# Fitting an antibody to a nuclear transport factor 2 family protein

How does a binder cover a surface where alanines, methionines and phenylalanines lie among amides and charged groups? Burying nonpolar atoms is generally favorable, but a polar group stripped of water needs a new partner. That is the problem at this site, mostly helices and loops, on a nuclear transport factor 2 family protein from Alphaproteobacteria.

Target sequence: MTPTQKAALDQFYAGATAQDASMIRPLLTDDFTFKAPMMNFDEPDAYVAHLVGFCGYVKDSRHIAQGNHVVHVFTLVATMPDGEKELEMCDIFTFVGDKIARQELYTDSKQFPDEQAA

Starting antibody Fv: VH: QVQLVQSGAEVKKPGSSVKVSCKASGGTFSNFQIHWVRQAPGQGLEWIGRIVPVLGIINYNQKFKGRATITADKSTSTAYMELSSLRSEDTAVYYCARVDYFFGGVLYYWGQGTLVTVSS VL: QIQLTQSPSSLSASVGDRVTITCSASSSVGVLYWYQQKPGKAPKAWIYYTKKLQSGVPSRFSGSGSGTDYTLTISSLQPEDFATYYCQQFYYLPYTFGGGTKVEIK

Predicted complex (target, then binder):
């Protein structure tokens, strides 16, 4: 990771931990997208609002970086409607300069409730 | 099924304190945000603060900082809000509310409310 | 802190009317949330992420807006829509609510 990429992700994780949208939103490009098996956001503000409401914590983190891509492999400990789960997660962050332009989450979507239509 | 059950109504004198409880059932208590919101008679909703037990985070509306204390007891799945130095303008219904894990910022689950009356 | 100004503060309308409620923020808030509250009851989550309807909310309700200006619209007012509607931002601490819009049926 470049020093710029590390500073951005450190603030991203700190903002998520504090559940503070004002720490997270400035790190995202205006055309930022989030993609995952269970949900997608093409509006960064809706994604940040979702992220700061999601309750859980992370363990066993490691990062792998190449160029403008940073991979975060971790275990998410989260509450689901059918109980507490530990989920293996892989995030790919794509940077444009000092901002995040994409986040792609890879995980087993069967552990997540279906997104509500609307 | 998620339910939030609050303590009963209270009548208090100015200068005293009140502590409202909010017992949660359903899901793992420490993984949820518990918010406190009040509503004075005939008035709108006012955010007091929140607790996020799993992260150890407590945030207050600055209006109440120094008078409001929000705590949680994981063993009983109960959140508390204490308001000190009560004044007549603190007369309100006090709600606890919980965010759904997929609907960030949405106060989806609400307690029944606790009427606190401050009168001299 | 972010101030949310709802307009109008109250309105009366007939069954079948189109009703529009506005919420203006003192600075950009990203997305907006709406709650319905009936007398003597706790608020209910109604619209989230500006435009998404909560489960069980009738399709006659819609939300729109961005930046500082947001609306809730009822396309054809029904008797059960008599309530007070609150907007809320959950983007910047401290979180804030609008002053409410009371909708009365003629």
């Amino acid at each position: 990771m470049t020093p710029t990429q590390k500073a951005a992700l450190d603030q991203f994780y700190a903002g998520a931990t504090a559940q503070d949208a004002s720490m997270i939103r400035p790190l995202l490009t205006d055309d930022f997208t989030f993609k995952a098996p269970m949900m997608n956001f093409d509006e960064p503000d809706a994604y940040v609002a979702h992220l700061v409401g999601f309750c859980g914590y992370v363990k066993d983190s490691r990062h792998i970086a190449q160029g403008n891509h940073v991979v975060h492999v971790f275990t998410l400990v989260a509450t689901m409607p059918d109980g507490e789960k530990e989920l293996e997660m892989c995030d790919i962050f794509t940077f444009v300069g000092d901002k995040i332009a994409r986040q792609e989450l890879y995980t087993d979507s069967k552990q997540f409730p279906d997104e509500q239509a609307a | 099924q998620v339910q939030l059950v609050q303590s009963g109504a209270e009548v208090k004198k100015p200068g005293s304190s009140v502590k409202v409880s909010c017992k949660a059932s359903g899901g793992t208590f420490s993984n949820f945000q518990i918010h406190w919101v009040r509503q004075a008679p005939g008035q709108g909703l006012e955010w007091i603060g929140r607790i996020v037990p799993v992260l150890g985070i407590i945030n207050y509306n600055q209006k109440f900082k120094g008078r409001a204390t929000i705590t949680a007891d994981k063993s009983t799945s109960t959140a508390y809000m204490e308001l000190s130095s009560l004044r007549s303008e603190d007369t309100a219904v006090y709600y606890c509310a919980r965010v759904d894990y997929f609907f960030g910022g949405v106060l989806y689950y609400w307690g029944q409310g606790t009427l606190v009356t401050v009168s001299s | 802190q972010i101030q949310l100004t709802q307009s109008p503060s109250s309105l009366s309308a007939s069954v079948g009317d189109r009703v529009t409620i506005t919420c203006s923020a003192s600075s950009s808030v990203g997305v907006l949330y709406w709650y319905q509250q009936k007398p003597g009851k706790a608020p209910k989550a109604w619209i989230y992420y500006t435009k998404k309807l909560q489960s069980g909310v009738p399709s006659r309700f819609s939300g729109s807006g961005s930046g500082t200006d947001y609306t809730l619209t009822i396309s054809s007012l029904q008797p059960e829509d008599f309530a007070t509607y609150y907007c809320q931002q959950f983007y910047y601490l401290p979180y804030t609510f609008g002053g409410g819009t009371k909708v009365e049926i003629k």

All structures and effects here are predicted, and none is measured. Numbering runs sequentially along each chain, following no antibody scheme. Each trial modifies, and is compared with, the best design so far, called the incumbent.

## The CDR-H2 contact patch and the other loops

Trial 1. What follows from VH I57L+L107E, in CDR-H2 and CDR-H3?

Result: The pair is expected to enhance affinity and is carried forward. Isoleucine rests against target A18, while leucine also reaches target Q19, perhaps because it branches farther from the backbone. Neither residue at VH 107 holds a lasting target contact. The binding position shifts too, and neither substitution can take sole credit.

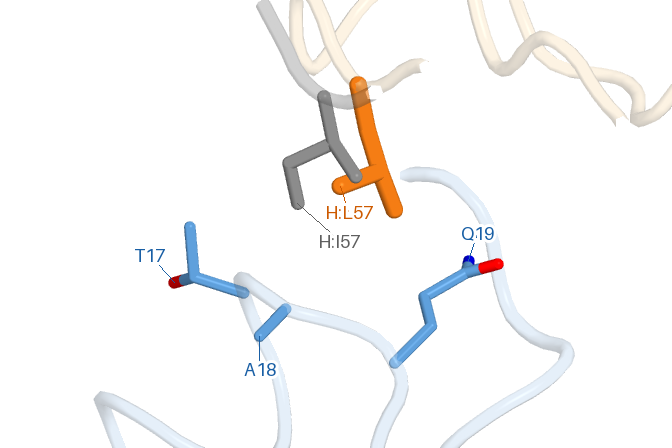
VH I57L is shown with the old side chain gray, the new one orange, and target T17, A18 and Q19 blue. Dashes in these pictures mark polar contacts in a single prediction; the discussion ignores those that don't recur across predictions.

Trial 2. How do VH F32Y+Y101F and VL Y92L fare together?

Result: They are expected to enhance affinity, and all three join the incumbent. In CDR-H3, VH 101 goes from touching target H50, G53 and F54 to touching only G53. VH 32 loses a faint contact with target C55. VL 92 stays against target S22, whose backbone now hydrogen bonds to that of VL Y91. Shedding hydroxyls may make burial cheaper, but the contributions are not separated here.

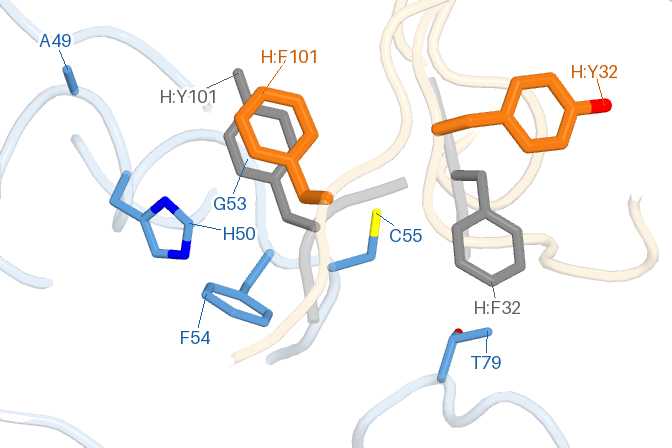
VH Y101F and F32Y appear with target H50, G53, F54 and C55.

Trial 3. What about VH L57I with VL Y33E, in CDR-L1?

Result: Expect a large reduction in affinity, so the incumbent stays. The isoleucine still meets target Q19 and adds A18. VL Y33 only grazes target A49, and glutamate finds no steady partner. These contacts explain little, though an added negative charge in the region of target D45 could be costly.

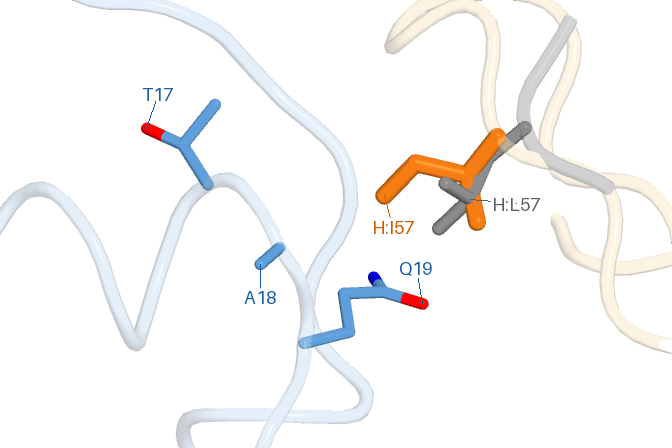
VH L57I is drawn beside target T17, A18 and Q19.

## CDR-H3 and CDR-L1

Trial 4. What happens when VH D100L exchanges a CDR-H3 charge for a nonpolar group?

Result: This is expected to reduce affinity sharply and is dropped. Aspartate has no stable target contact, whereas leucine meets target T79. However, the antibody shifts, and VH F102 loses its backbone hydrogen bond to target H50. The aspartate may help shape the loop without touching the target.

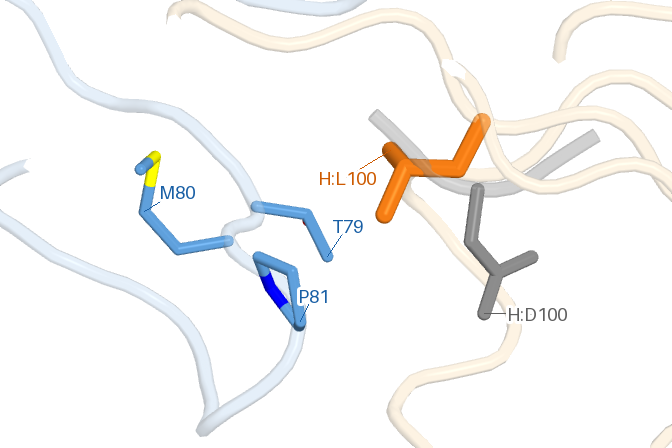
VH D100L is shown near target T79, M80 and P81, with the old binder laid onto the new pose.

Trial 5. What does VL G30H do in CDR-L1?

Result: Histidine is expected to enhance affinity and enters the incumbent. Glycine merely brushes target D45, while histidine lies against target R25 and D45 and hydrogen bonds to the latter. A flat, polar ring plausibly suits this charged patch because it offers both packing surface and a hydrogen bond donor.

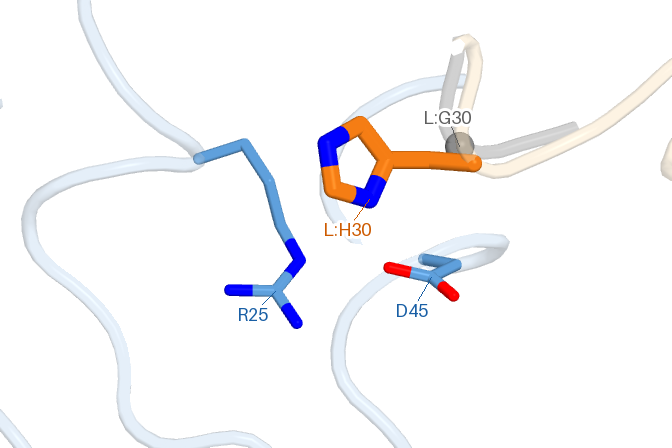
VL G30H appears with target R25 and D45.

Trial 6. How does VH G27L+F101I, spanning CDR-H1 and CDR-H3, compare?

Result: Much reduced affinity is expected, and neither substitution is kept. VH 27 has no steady target contact in either form. At VH 101, the ring against target G53 and F54 gives way to isoleucine against target Q19 and C55, and the pose shifts. A branched chain may fit poorly where a flat ring lies, though losing the glycine could also matter.

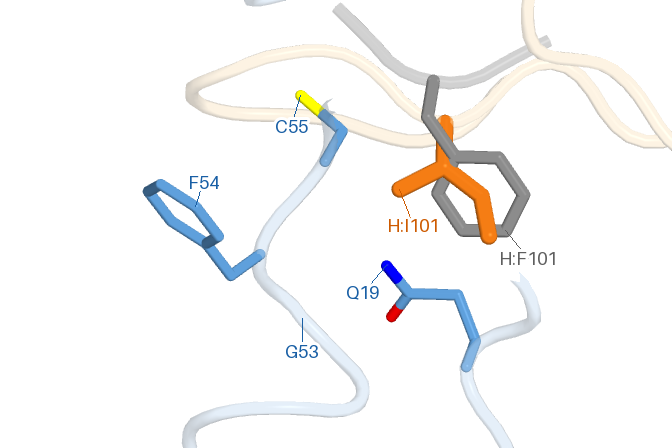
VH F101I is shown with target Q19, G53, F54 and C55, the old binder overlaid on the new pose.

Trial 7. And VH G104I, farther along CDR-H3?

Result: It is expected to reduce affinity greatly and is set aside. The glycine backbone hydrogen bonds to target E115. The variant cannot be placed reliably, so its contacts are unknown. The loop may need glycine's small size or its unusual backbone angles.

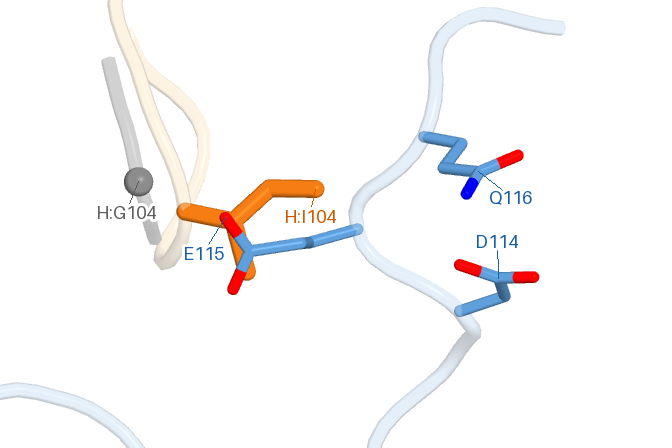
VH G104I is laid onto the earlier design's pose, near target D114, E115 and Q116.

## CDR-H2 and its partner loops

Trial 8. What comes of VH T28S+L55R with VL H30G?

Result: The combination is expected to reduce affinity, leaving the incumbent in place. VH 28 skims target P81 either way. VH L55 covers target Q19 and C55, whereas arginine turns to target T17 and hydrogen bonds to the backbone of target G56. VL 30 gives up its hydrogen bond to target D45 and its packing on R25. Either set of losses could contribute.

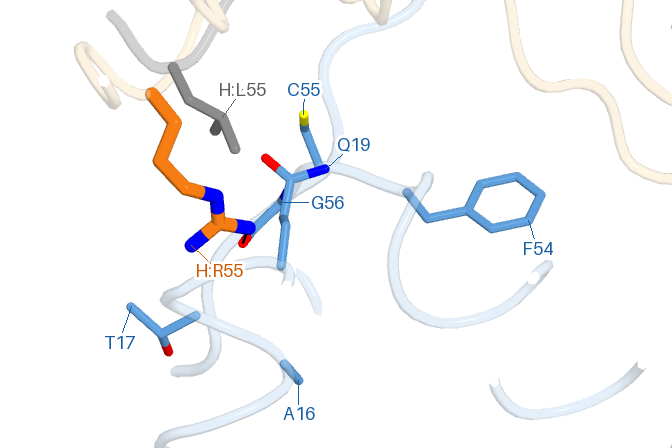
VH L55R is drawn among target T17, Q19, C55 and G56.

Trial 9. What if VH L57I accompanies VL H30G?

Result: A steep reduction in affinity is expected, and the pair is discarded. Both isomers at VH 57 touch target A18 and Q19, so the clearest loss is the histidine's hold on target R25 and D45. That agrees with trial 5, but contacts alone do not explain the size of the drop.

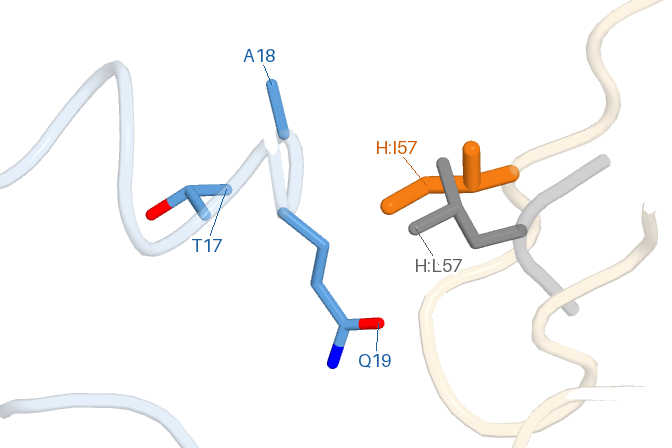
VH L57I appears alongside target T17, A18 and Q19.

Trial 10. How does the design respond to VH R50Y+F102S, in CDR-H2 and CDR-H3?

Result: These substitutions are expected to reduce affinity severely and are not retained. VH R50 hydrogen bonds to the backbone of target A18 and Q19. VH F102 leans on target E115 and Q116, its backbone bonding to target H50. No dependable pose emerges for the variant. Disturbing two separate footholds may be responsible, in unknown shares.

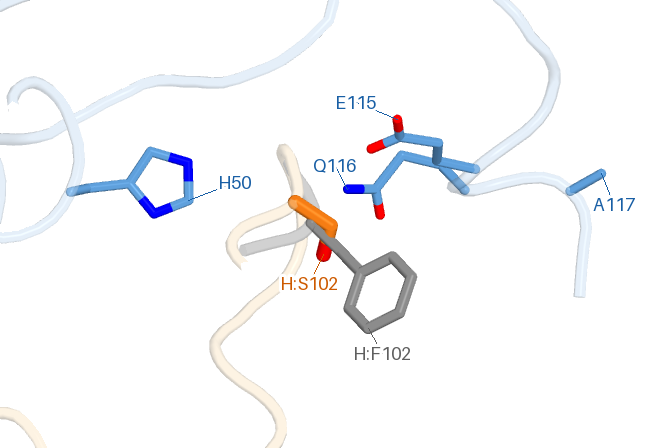
VH F102S is shown with target H50, E115 and Q116.

Trial 11. Where does VH L55R+L57I with VL H30G lead?

Result: Affinity is expected to be much reduced, so the incumbent stands. Arginine again abandons target Q19 and C55 for T17, now bonding to the backbone of target A16 and G56. VH 57 keeps its partners, while VL 30 loses its bond to target D45. The new bonds, including a salt bridge from VL K51 to target E43, apparently fail to compensate.

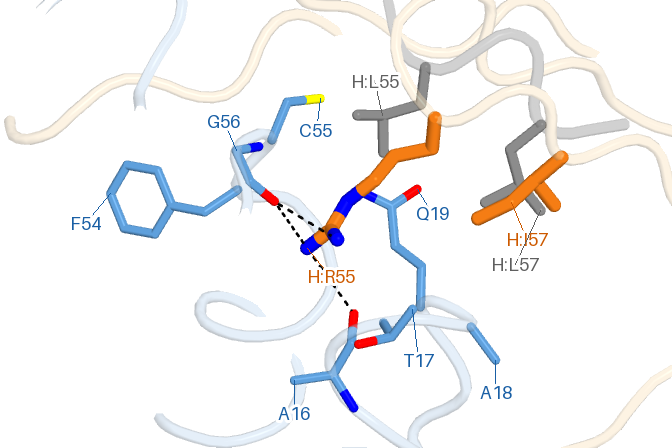
VH L55R+L57I is drawn with target A16, T17, A18, Q19, C55 and G56.

## The aromatic stretch of CDR-H3

Trial 12. What difference does one hydroxyl make, in VH F101Y?

Result: It is expected to reduce affinity by a wide margin, and phenylalanine stays. The original ring sits against target G53 and F54, while the tyrosine variant has no trustworthy placement. The hydroxyl may be hard to accommodate or to remove from water. This suggests that VH Y101F contributes to the gain in trial 2.

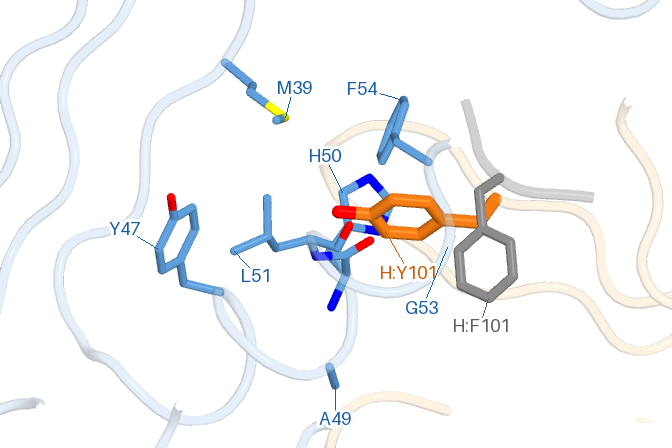
VH F101Y is laid onto the earlier design's pose, among target M39, H50, G53 and F54.

Trial 13. What about VH L57I+F101Y together with VL H30G?

Result: This set is expected to reduce affinity greatly and is rejected. Tyrosine keeps target G53 and F54 and adds target H50. VH 57 holds the same partners, but VL 30 loses its grip on target R25 and D45. The extra tyrosine contact does not rescue a design that undoes part of every earlier gain.

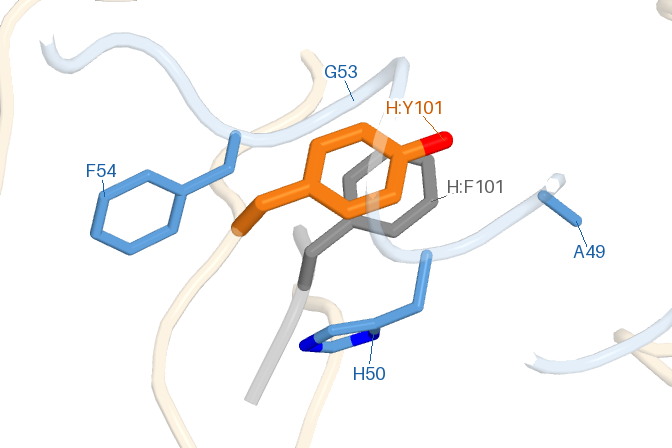
VH F101Y appears with target A49, H50, G53 and F54.

Trial 14. What happens with the polar side chains of VH L57Q+F102R?

Result: Strongly reduced affinity is expected, and both are dropped. The antibody sits differently: VH 57 leaves target A18 and Q19 for M23, and VH 102 leaves target H50, E115 and Q116 for T79 and P81. Arginine makes no salt bridge with target E115, so nonpolar packing may serve these positions better.

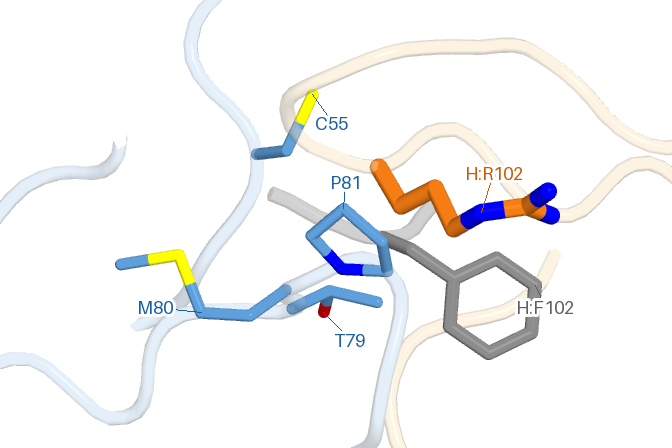
VH F102R is shown near target C55, T79, M80 and P81, with the old binder laid onto the new pose.

Trial 15. How does VH S30R+F101N+F103Y, in CDR-H1 and CDR-H3, fare?

Result: The trio is expected to reduce affinity heavily and is not adopted. In a different pose, VH 30 trades packing on target T79 for a backbone hydrogen bond to target E84. VH 101 leaves target G53 and F54 to bond with target Q19. VH 103 leaves target M38, F54 and F112 for C55, M80 and D114, and loses its backbone bond to target H50. New bonds from VH 103 to target T79 and E115 seem not to repay the lost packing, though no substitution is isolated.

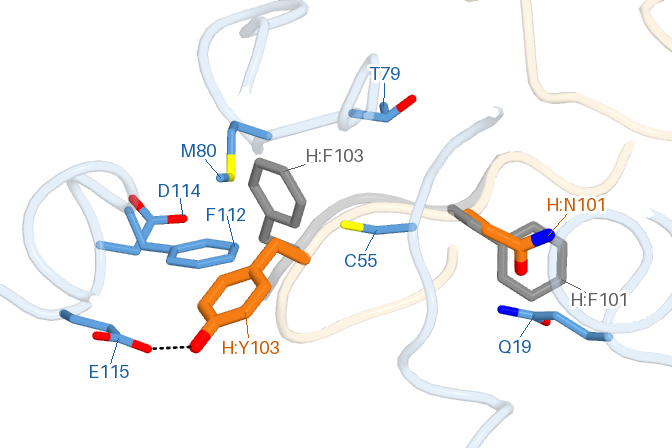
VH F101N+F103Y appears with target Q19, C55, T79, M80 and E115, the old binder overlaid on the new pose.

## The whole interface

The best design is the incumbent from trial 5, carrying VH F32Y+I57L+Y101F+L107E and VL G30H+Y92L. Together these are expected to enhance affinity greatly over the start, and the interface is modelled with confidence.

Final sequences: VH: QVQLVQSGAEVKKPGSSVKVSCKASGGTFSNYQIHWVRQAPGQGLEWIGRIVPVLGLINYNQKFKGRATITADKSTSTAYMELSSLRSEDTAVYYCARVDFFFGGVEYYWGQGTLVTVSS VL: QIQLTQSPSSLSASVGDRVTITCSASSSVHVLYWYQQKPGKAPKAWIYYTKKLQSGVPSRFSGSGSGTDYTLTISSLQPEDFATYYCQQFYLLPYTFGGGTKVEIK

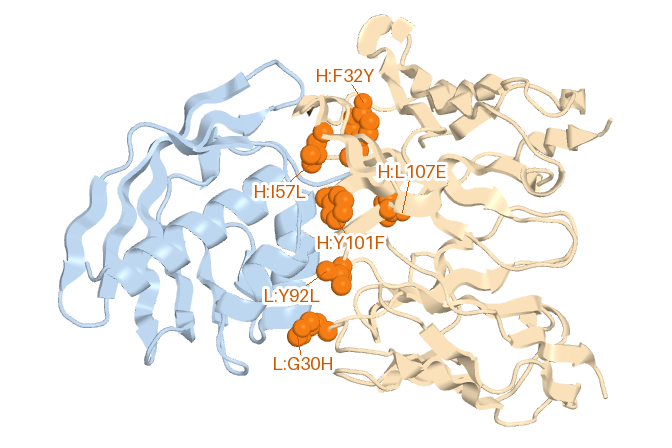
The final complex shows the target in pale blue, the binder in pale orange, and side chains that differ from the start as orange spheres.

What, then, does this target want? The predictions favor phenylalanine at VH 101 against target G53 and F54, and a hydrogen-bonding histidine at VL 30 beside target R25 and D45. They also favor keeping VH D100 and G104, probably for loop shape.

With less certainty, because the evidence comes from combined substitutions, they favor leucines at VH 55 and 57 around target Q19, VH R50 bonding to the target backbone, and phenylalanines at VH 102 and 103 near target E115. VL Y49 and Y91 also carry contacts but are untested.

The predictions argue against a hydroxyl on the VH 101 ring, bulk at VH 104, and trading established nonpolar packing for new polar contacts.